The target was ketosteroid isomerase from Caulobacteraceae.

Target sequence: MQTRRALIETLYEAYNRRDVAALVAALDPGVEWTNQLDGELLKGPEAVAEFWKSQFEVMLIEASPVAFEDLPDGRVAVSVAQTMRRADGQLWGSDHVTHTVTFGPSGLILKMEAS

Starting binder sequence: LRIFIGTARRAMEKVKEFPKDEFLLKGFYISYNVLKYLISQSDGNEEDEDYVDMKKLVKEMDEVIKELEKNN

All structures and binding effects described here were computed rather than measured.

Trial 1 introduced L1H/A11R into the starting binder, which served as the first reference. L1, in the terminal loop, had made a backbone hydrogen bond to target E57, and A11, in helix 1, had rested against target D38. The pair was predicted to underperform the reference by a wide margin. The variant could not be placed reliably on the target. Arginine may have been too large for the space alanine occupied, although this trial did not separate the two mutations.

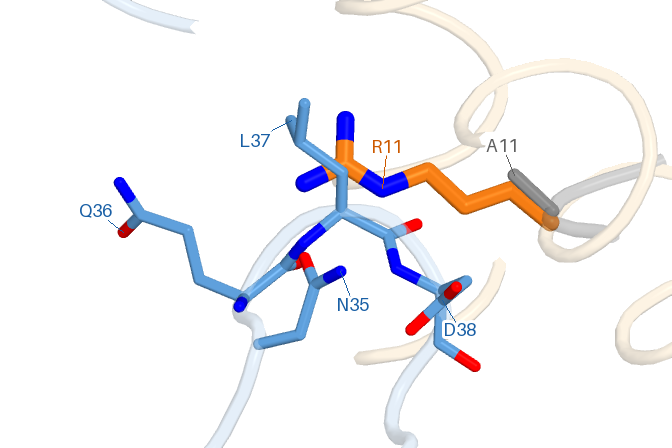
Binder A11R, laid onto the earlier design's pose near target N35, Q36, L37 and D38, with the old side chain in gray, the new one in orange and target residues in blue. Here and below, any dashes link polar atoms that lie close in one sampled model; only those that persist from model to model count as bonds in the text.

Trial 2 made L1Q alone, again replacing the leucine whose backbone bonded to target E57. The mutation boosted predicted affinity, and this design became the reference. Q1 only grazed E57, but binder K26, I30 and N33 gained packing against target D95, M59 and W92, respectively, while binder Y37 lost its packing on W92. A polar residue may have suited the chain's end, with the benefit arising indirectly through the seating of helix 2.

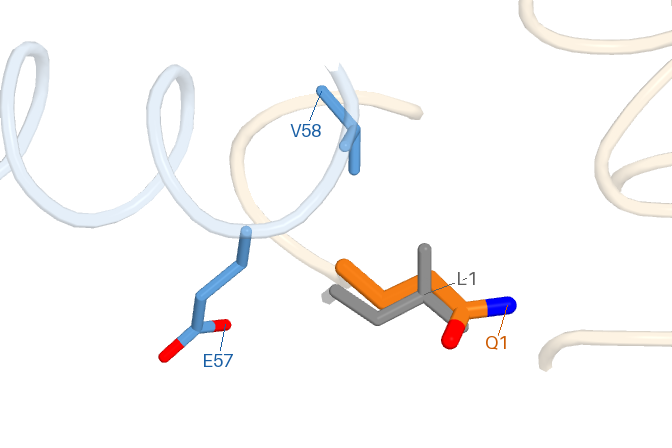
Binder L1Q beside target E57 and V58.

Trial 3 tested Y37H in helix 2, where the tyrosine had lain against target R86 and hydrogen-bonded to target D88. With this mutation, the complex was expected to form about as readily as before, so the reference was kept. Histidine preserved the R86 contact but lost the hydrogen bond, suggesting that the bond contributed little and that a smaller ring could serve here.

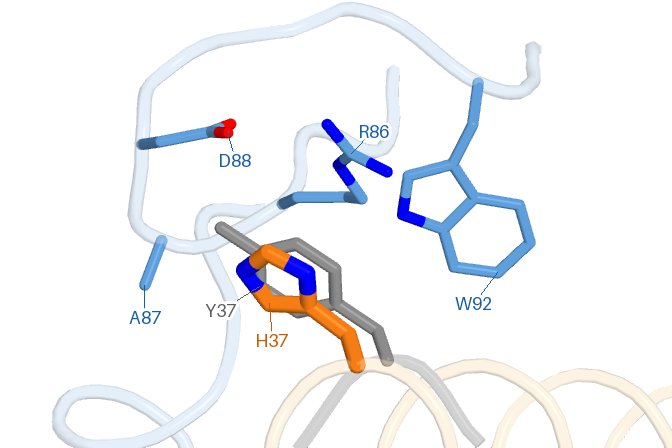
Binder Y37H with target R86, A87, D88 and W92.

Trial 4 combined T7N/K14H in helix 1. T7 had packed against target L37 and D38, while K14 had formed a hydrogen bond to the D38 backbone and a salt bridge with target E40. In the predictions, the variant fell far short of the reference. N7 made only glancing contacts. H14 kept the backbone bond and both packed against and hydrogen-bonded to E40, but the salt bridge was gone. Losing either threonine's close fit or lysine's charge could have been responsible.

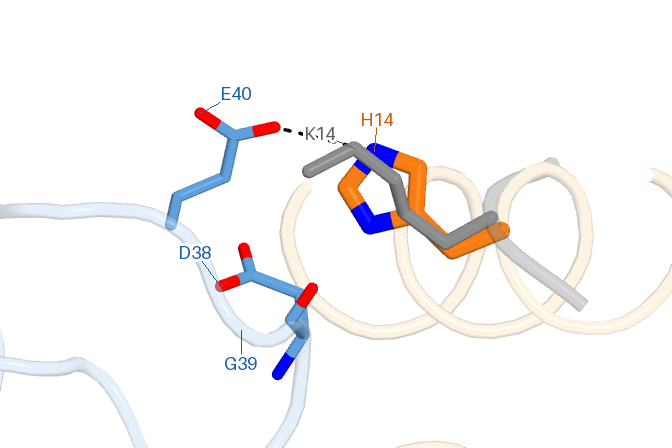
Binder K14H near target D38, G39 and E40.

Trial 5 placed F4E in helix 1, removing a ring that had contacted target L37 and V58. The mutation largely spared predicted affinity, and the reference stood. E4 hydrogen-bonded to target S54, while binder K26 stopped packing against target D95. The new polar contact may have offset the lost hydrophobic ones.

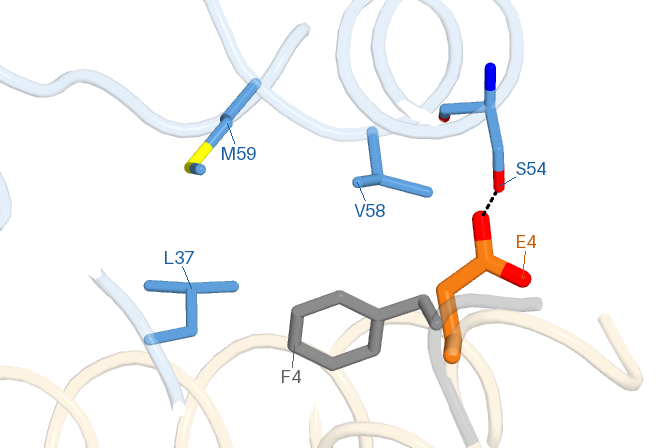
Binder F4E among target L37, S54, V58 and M59.

Trial 6 introduced K14I/F28Q. K14 had engaged the target's D38 backbone and E40 side chain, whereas F28, in helix 2, had only brushed target L37. The complex was expected to form far less readily, and no dependable bound arrangement emerged. Isoleucine's side chain could supply neither of lysine's polar interactions, and removing the phenylalanine may also have disturbed the binder's own packing. Their separate effects remained unknown.

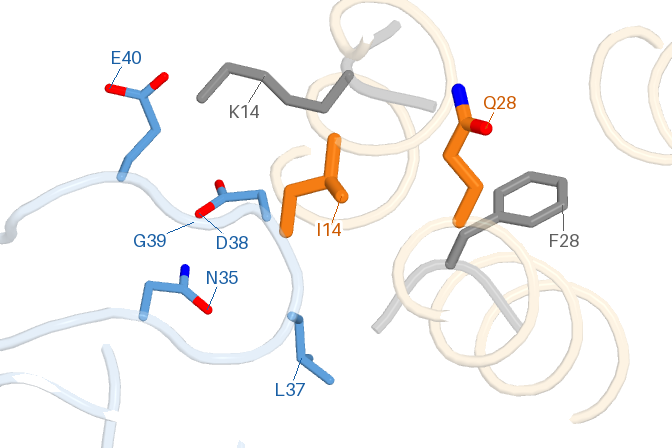
Binder K14I/F28Q, laid onto the earlier design's pose near target L37, D38, G39 and E40.

Trial 7 made A11K alone, lengthening the small side chain that sat against target D38. Set against the reference, this design was predicted to perform far worse. Its position on the target was uncertain. A positive charge beside an aspartate might have seemed attractive, but this result, along with the arginine variant in trial 1, suggested that helix 1 approached too closely to admit a long side chain.

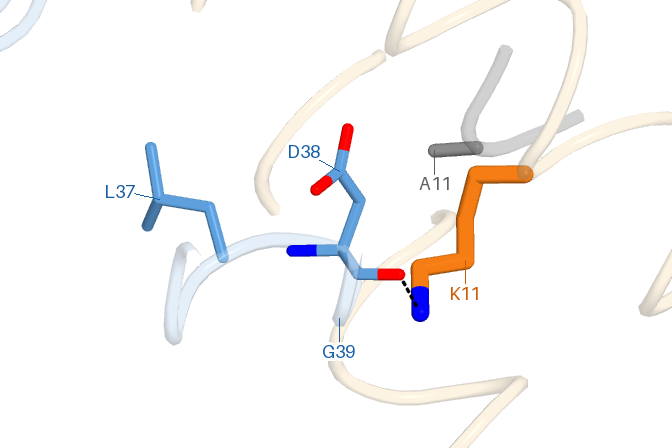
Binder A11K beside target L37, D38 and G39.

Trial 8 tested F23Y in helix 2, adding a hydroxyl to a ring that lay across target T34, Q36, A114 and S115. The mutation compromised predicted affinity. Tyrosine touched the same residues, but farther along the helix, binder K26 and I30 lost packing against target D95 and M59, while binder Y37 regained target W92. Accommodating the hydroxyl may have shifted the helix unfavorably.

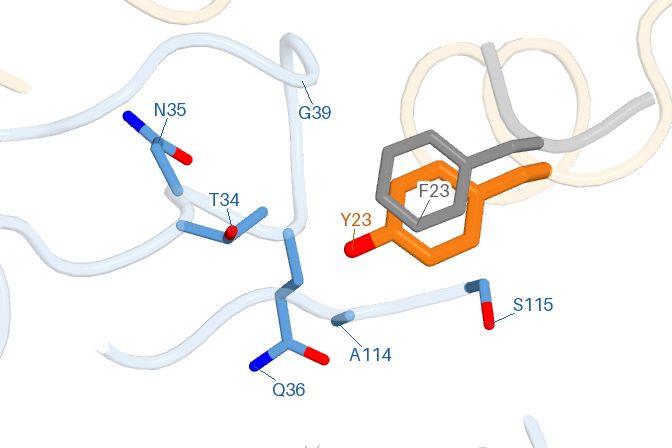
Binder F23Y with target T34, Q36, A114 and S115.

Trial 9 combined T7Y/R10L in helix 1. T7 had contacted target L37 and D38, and R10 had both leaned on D38 and formed a salt bridge with it. With these mutations, the complex was predicted to form much less readily, and the binder had no reliable placement. Tyrosine may have crowded the target loop, while leucine removed a charge partner for D38. Either could have caused the decline.

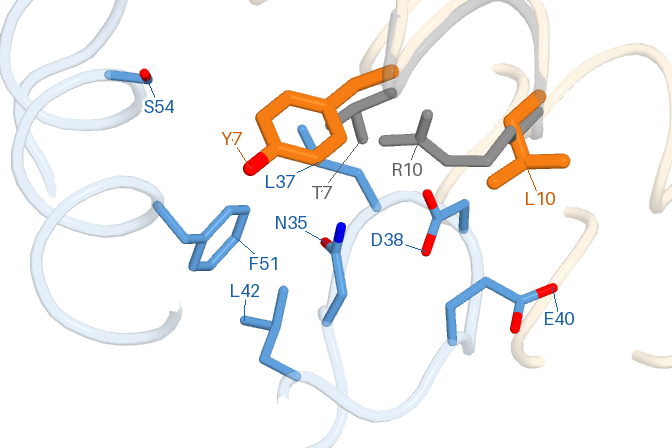
Binder T7Y/R10L near target N35, L37, D38, E40 and F51.

Trial 10 made L24V in helix 2, at a residue only lightly in contact with target D38 and G39. The variant was predicted to trail the reference badly. V24 had no persistent target contact, and binder F23 lost its packing on target T34, although binder T7 gained a hydrogen bond to target N35. These modest changes did not explain so large a loss. Valine, shorter and less favorable in helices, may have weakened the binder's own structure.

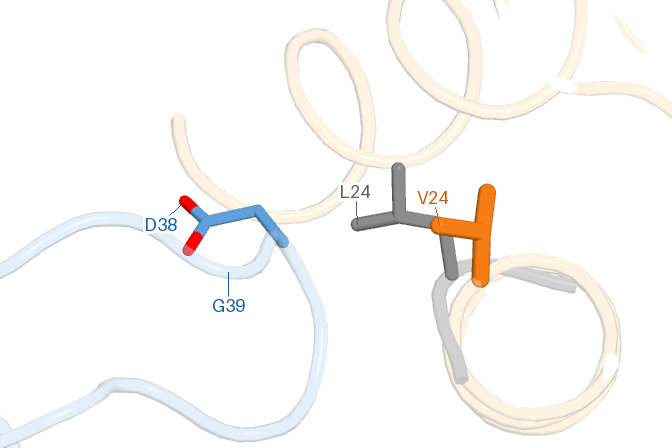
Binder L24V beside target D38 and G39.

Trial 11 introduced G27R in helix 2, where glycine had just reached target Q36 and L37. The mutation severely compromised predicted affinity. Yet R27 packed against both residues, hydrogen-bonded to the backbone and side chain of Q36, and formed a salt bridge with target D95. Meanwhile, binder K14 lost its bond to the target D38 backbone, and binder F23 lost packing on target T34 and S115. The arginine probably acted as a wedge, making its own contacts at the expense of more valuable ones.

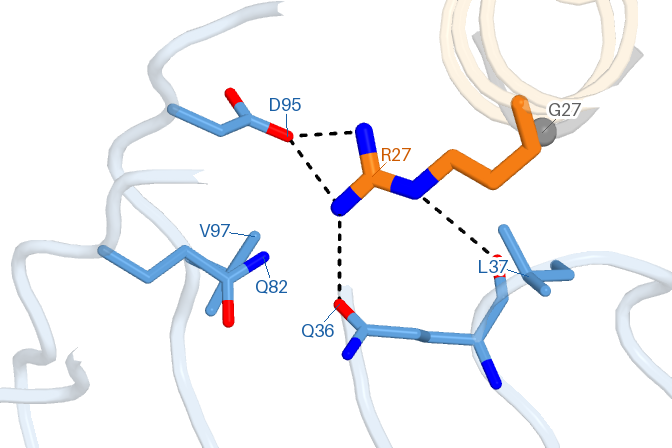
Binder G27R among target Q36, L37, Q82, D95 and V97.

Trial 12 tested I3K near the start of helix 1, where isoleucine had rested on target S54. The complex was expected to form about as readily, and the reference was retained. K3 merely skimmed target E50 and S54, and binder Y37 regained target W92. The isoleucine contact appeared dispensable.

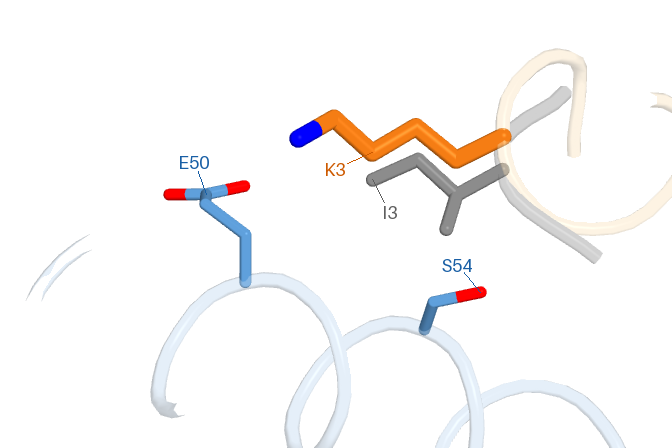
Binder I3K near target E50 and S54.

Trial 13 made I3N, exchanging the same isoleucine beside target S54 for a short, neutral polar residue. This design was predicted to roughly match the reference and was not carried forward. Its contacts resembled those of the lysine variant, suggesting that this position demanded neither a particular charge nor a hydrophobic side chain.

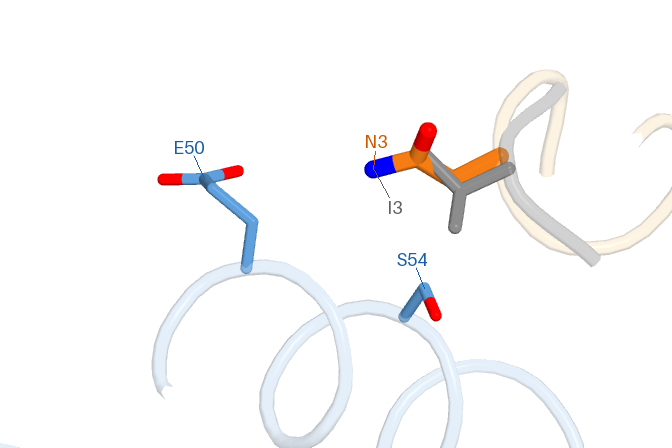
Binder I3N near target E50 and S54.

Trial 14 combined I30L/I39V in helix 2. I30 had occupied a hydrophobic patch formed by target L37, M59 and M84, whereas I39 had made no lasting target contact. The mutations boosted predicted affinity and joined L1Q in the new reference. L30 kept the patch and also reached target W92, as did binder Y37, while binder K26 lost packing on target D95. Leucine's different branching plausibly fitted the patch better, but an indirect contribution from V39, still away from the target, could not be excluded.

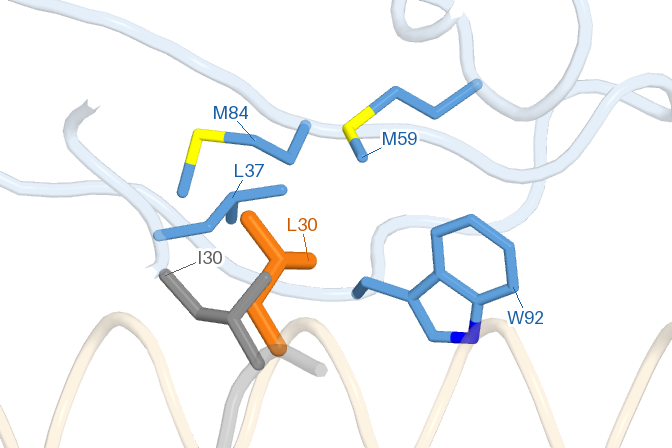
Binder I30L with target L37, M59, M84 and W92.

Trial 15 applied I3L to this reference, in which I3 still lay against target S54. With leucine there, the complex was expected to form about as readily, and the mutation was not kept. L3 packed against target E50 as well as S54. As with lysine and asparagine, the change mattered little, probably because the position lay at the rim of the interface.

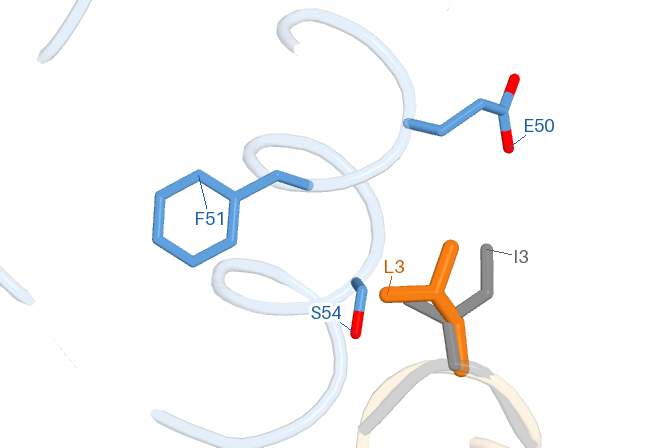
Binder I3L beside target E50, F51 and S54.

Trial 16 made N33L in helix 2, where asparagine had sat against target W92. The variant was predicted to outperform the reference and replaced it. L33 contacted the same tryptophan, whose broad aromatic surface likely suited a hydrocarbon side chain better than an amide. The binder also seemed to settle differently: its I3 moved from target S54 to F51, its F4 gained both of those residues, and its L30 lost target M59.

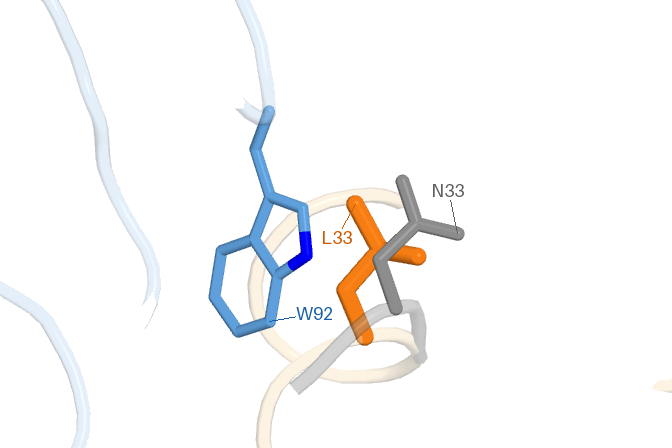
Binder N33L beside target W92.

The best design overall carried L1Q/I30L/N33L/I39V. It was predicted to be far better than the starting binder, and its interface was modelled with confidence.

Final binder sequence: QRIFIGTARRAMEKVKEFPKDEFLLKGFYLSYLVLKYLVSQSDGNEEDEDYVDMKKLVKEMDEVIKELEKNN

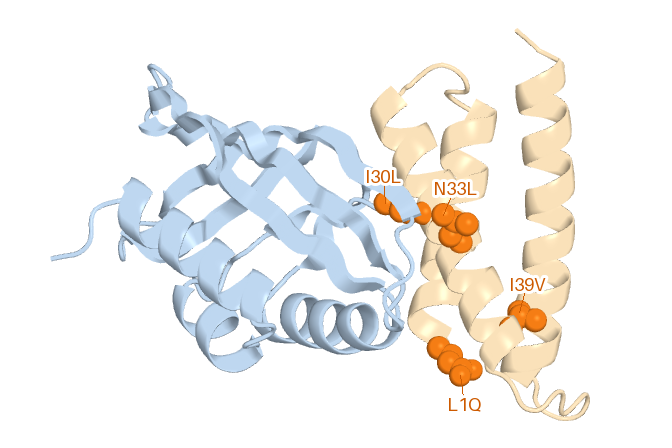
The whole final complex, with the target in pale blue, the binder in pale orange and the side chains that differ from the start as orange spheres.

Taken together, the predictions favored a binder that fitted closely around the target's L37 and D38 loop. On helix 1, this meant compact residues at binder positions 7 and 11, with positive charges at R10 and K14 to meet target D38 and E40. The evidence for positions 7, 10 and 14 came from their contacts and from paired mutations only. On helix 2, the predictions favored phenylalanine at 23, leucine at 24 and glycine at 27, while binder K26 paired with target D95 and binder S31 hydrogen-bonded to the target L37 backbone.

Beyond that loop, the predictions favored nonpolar side chains: binder L30 against target L37 and M84, and binder L33 against target W92, with binder V34, Y37 and L38 extending the packing toward target V58. Binder positions 3, 4 and 37 tolerated the replacements tried, and glutamine was preferred to leucine at position 1. The changes to avoid were long side chains at binder positions 11 and 27, a hydroxyl on F23, valine at 24, and combinations that removed the salt bridges of helix 1.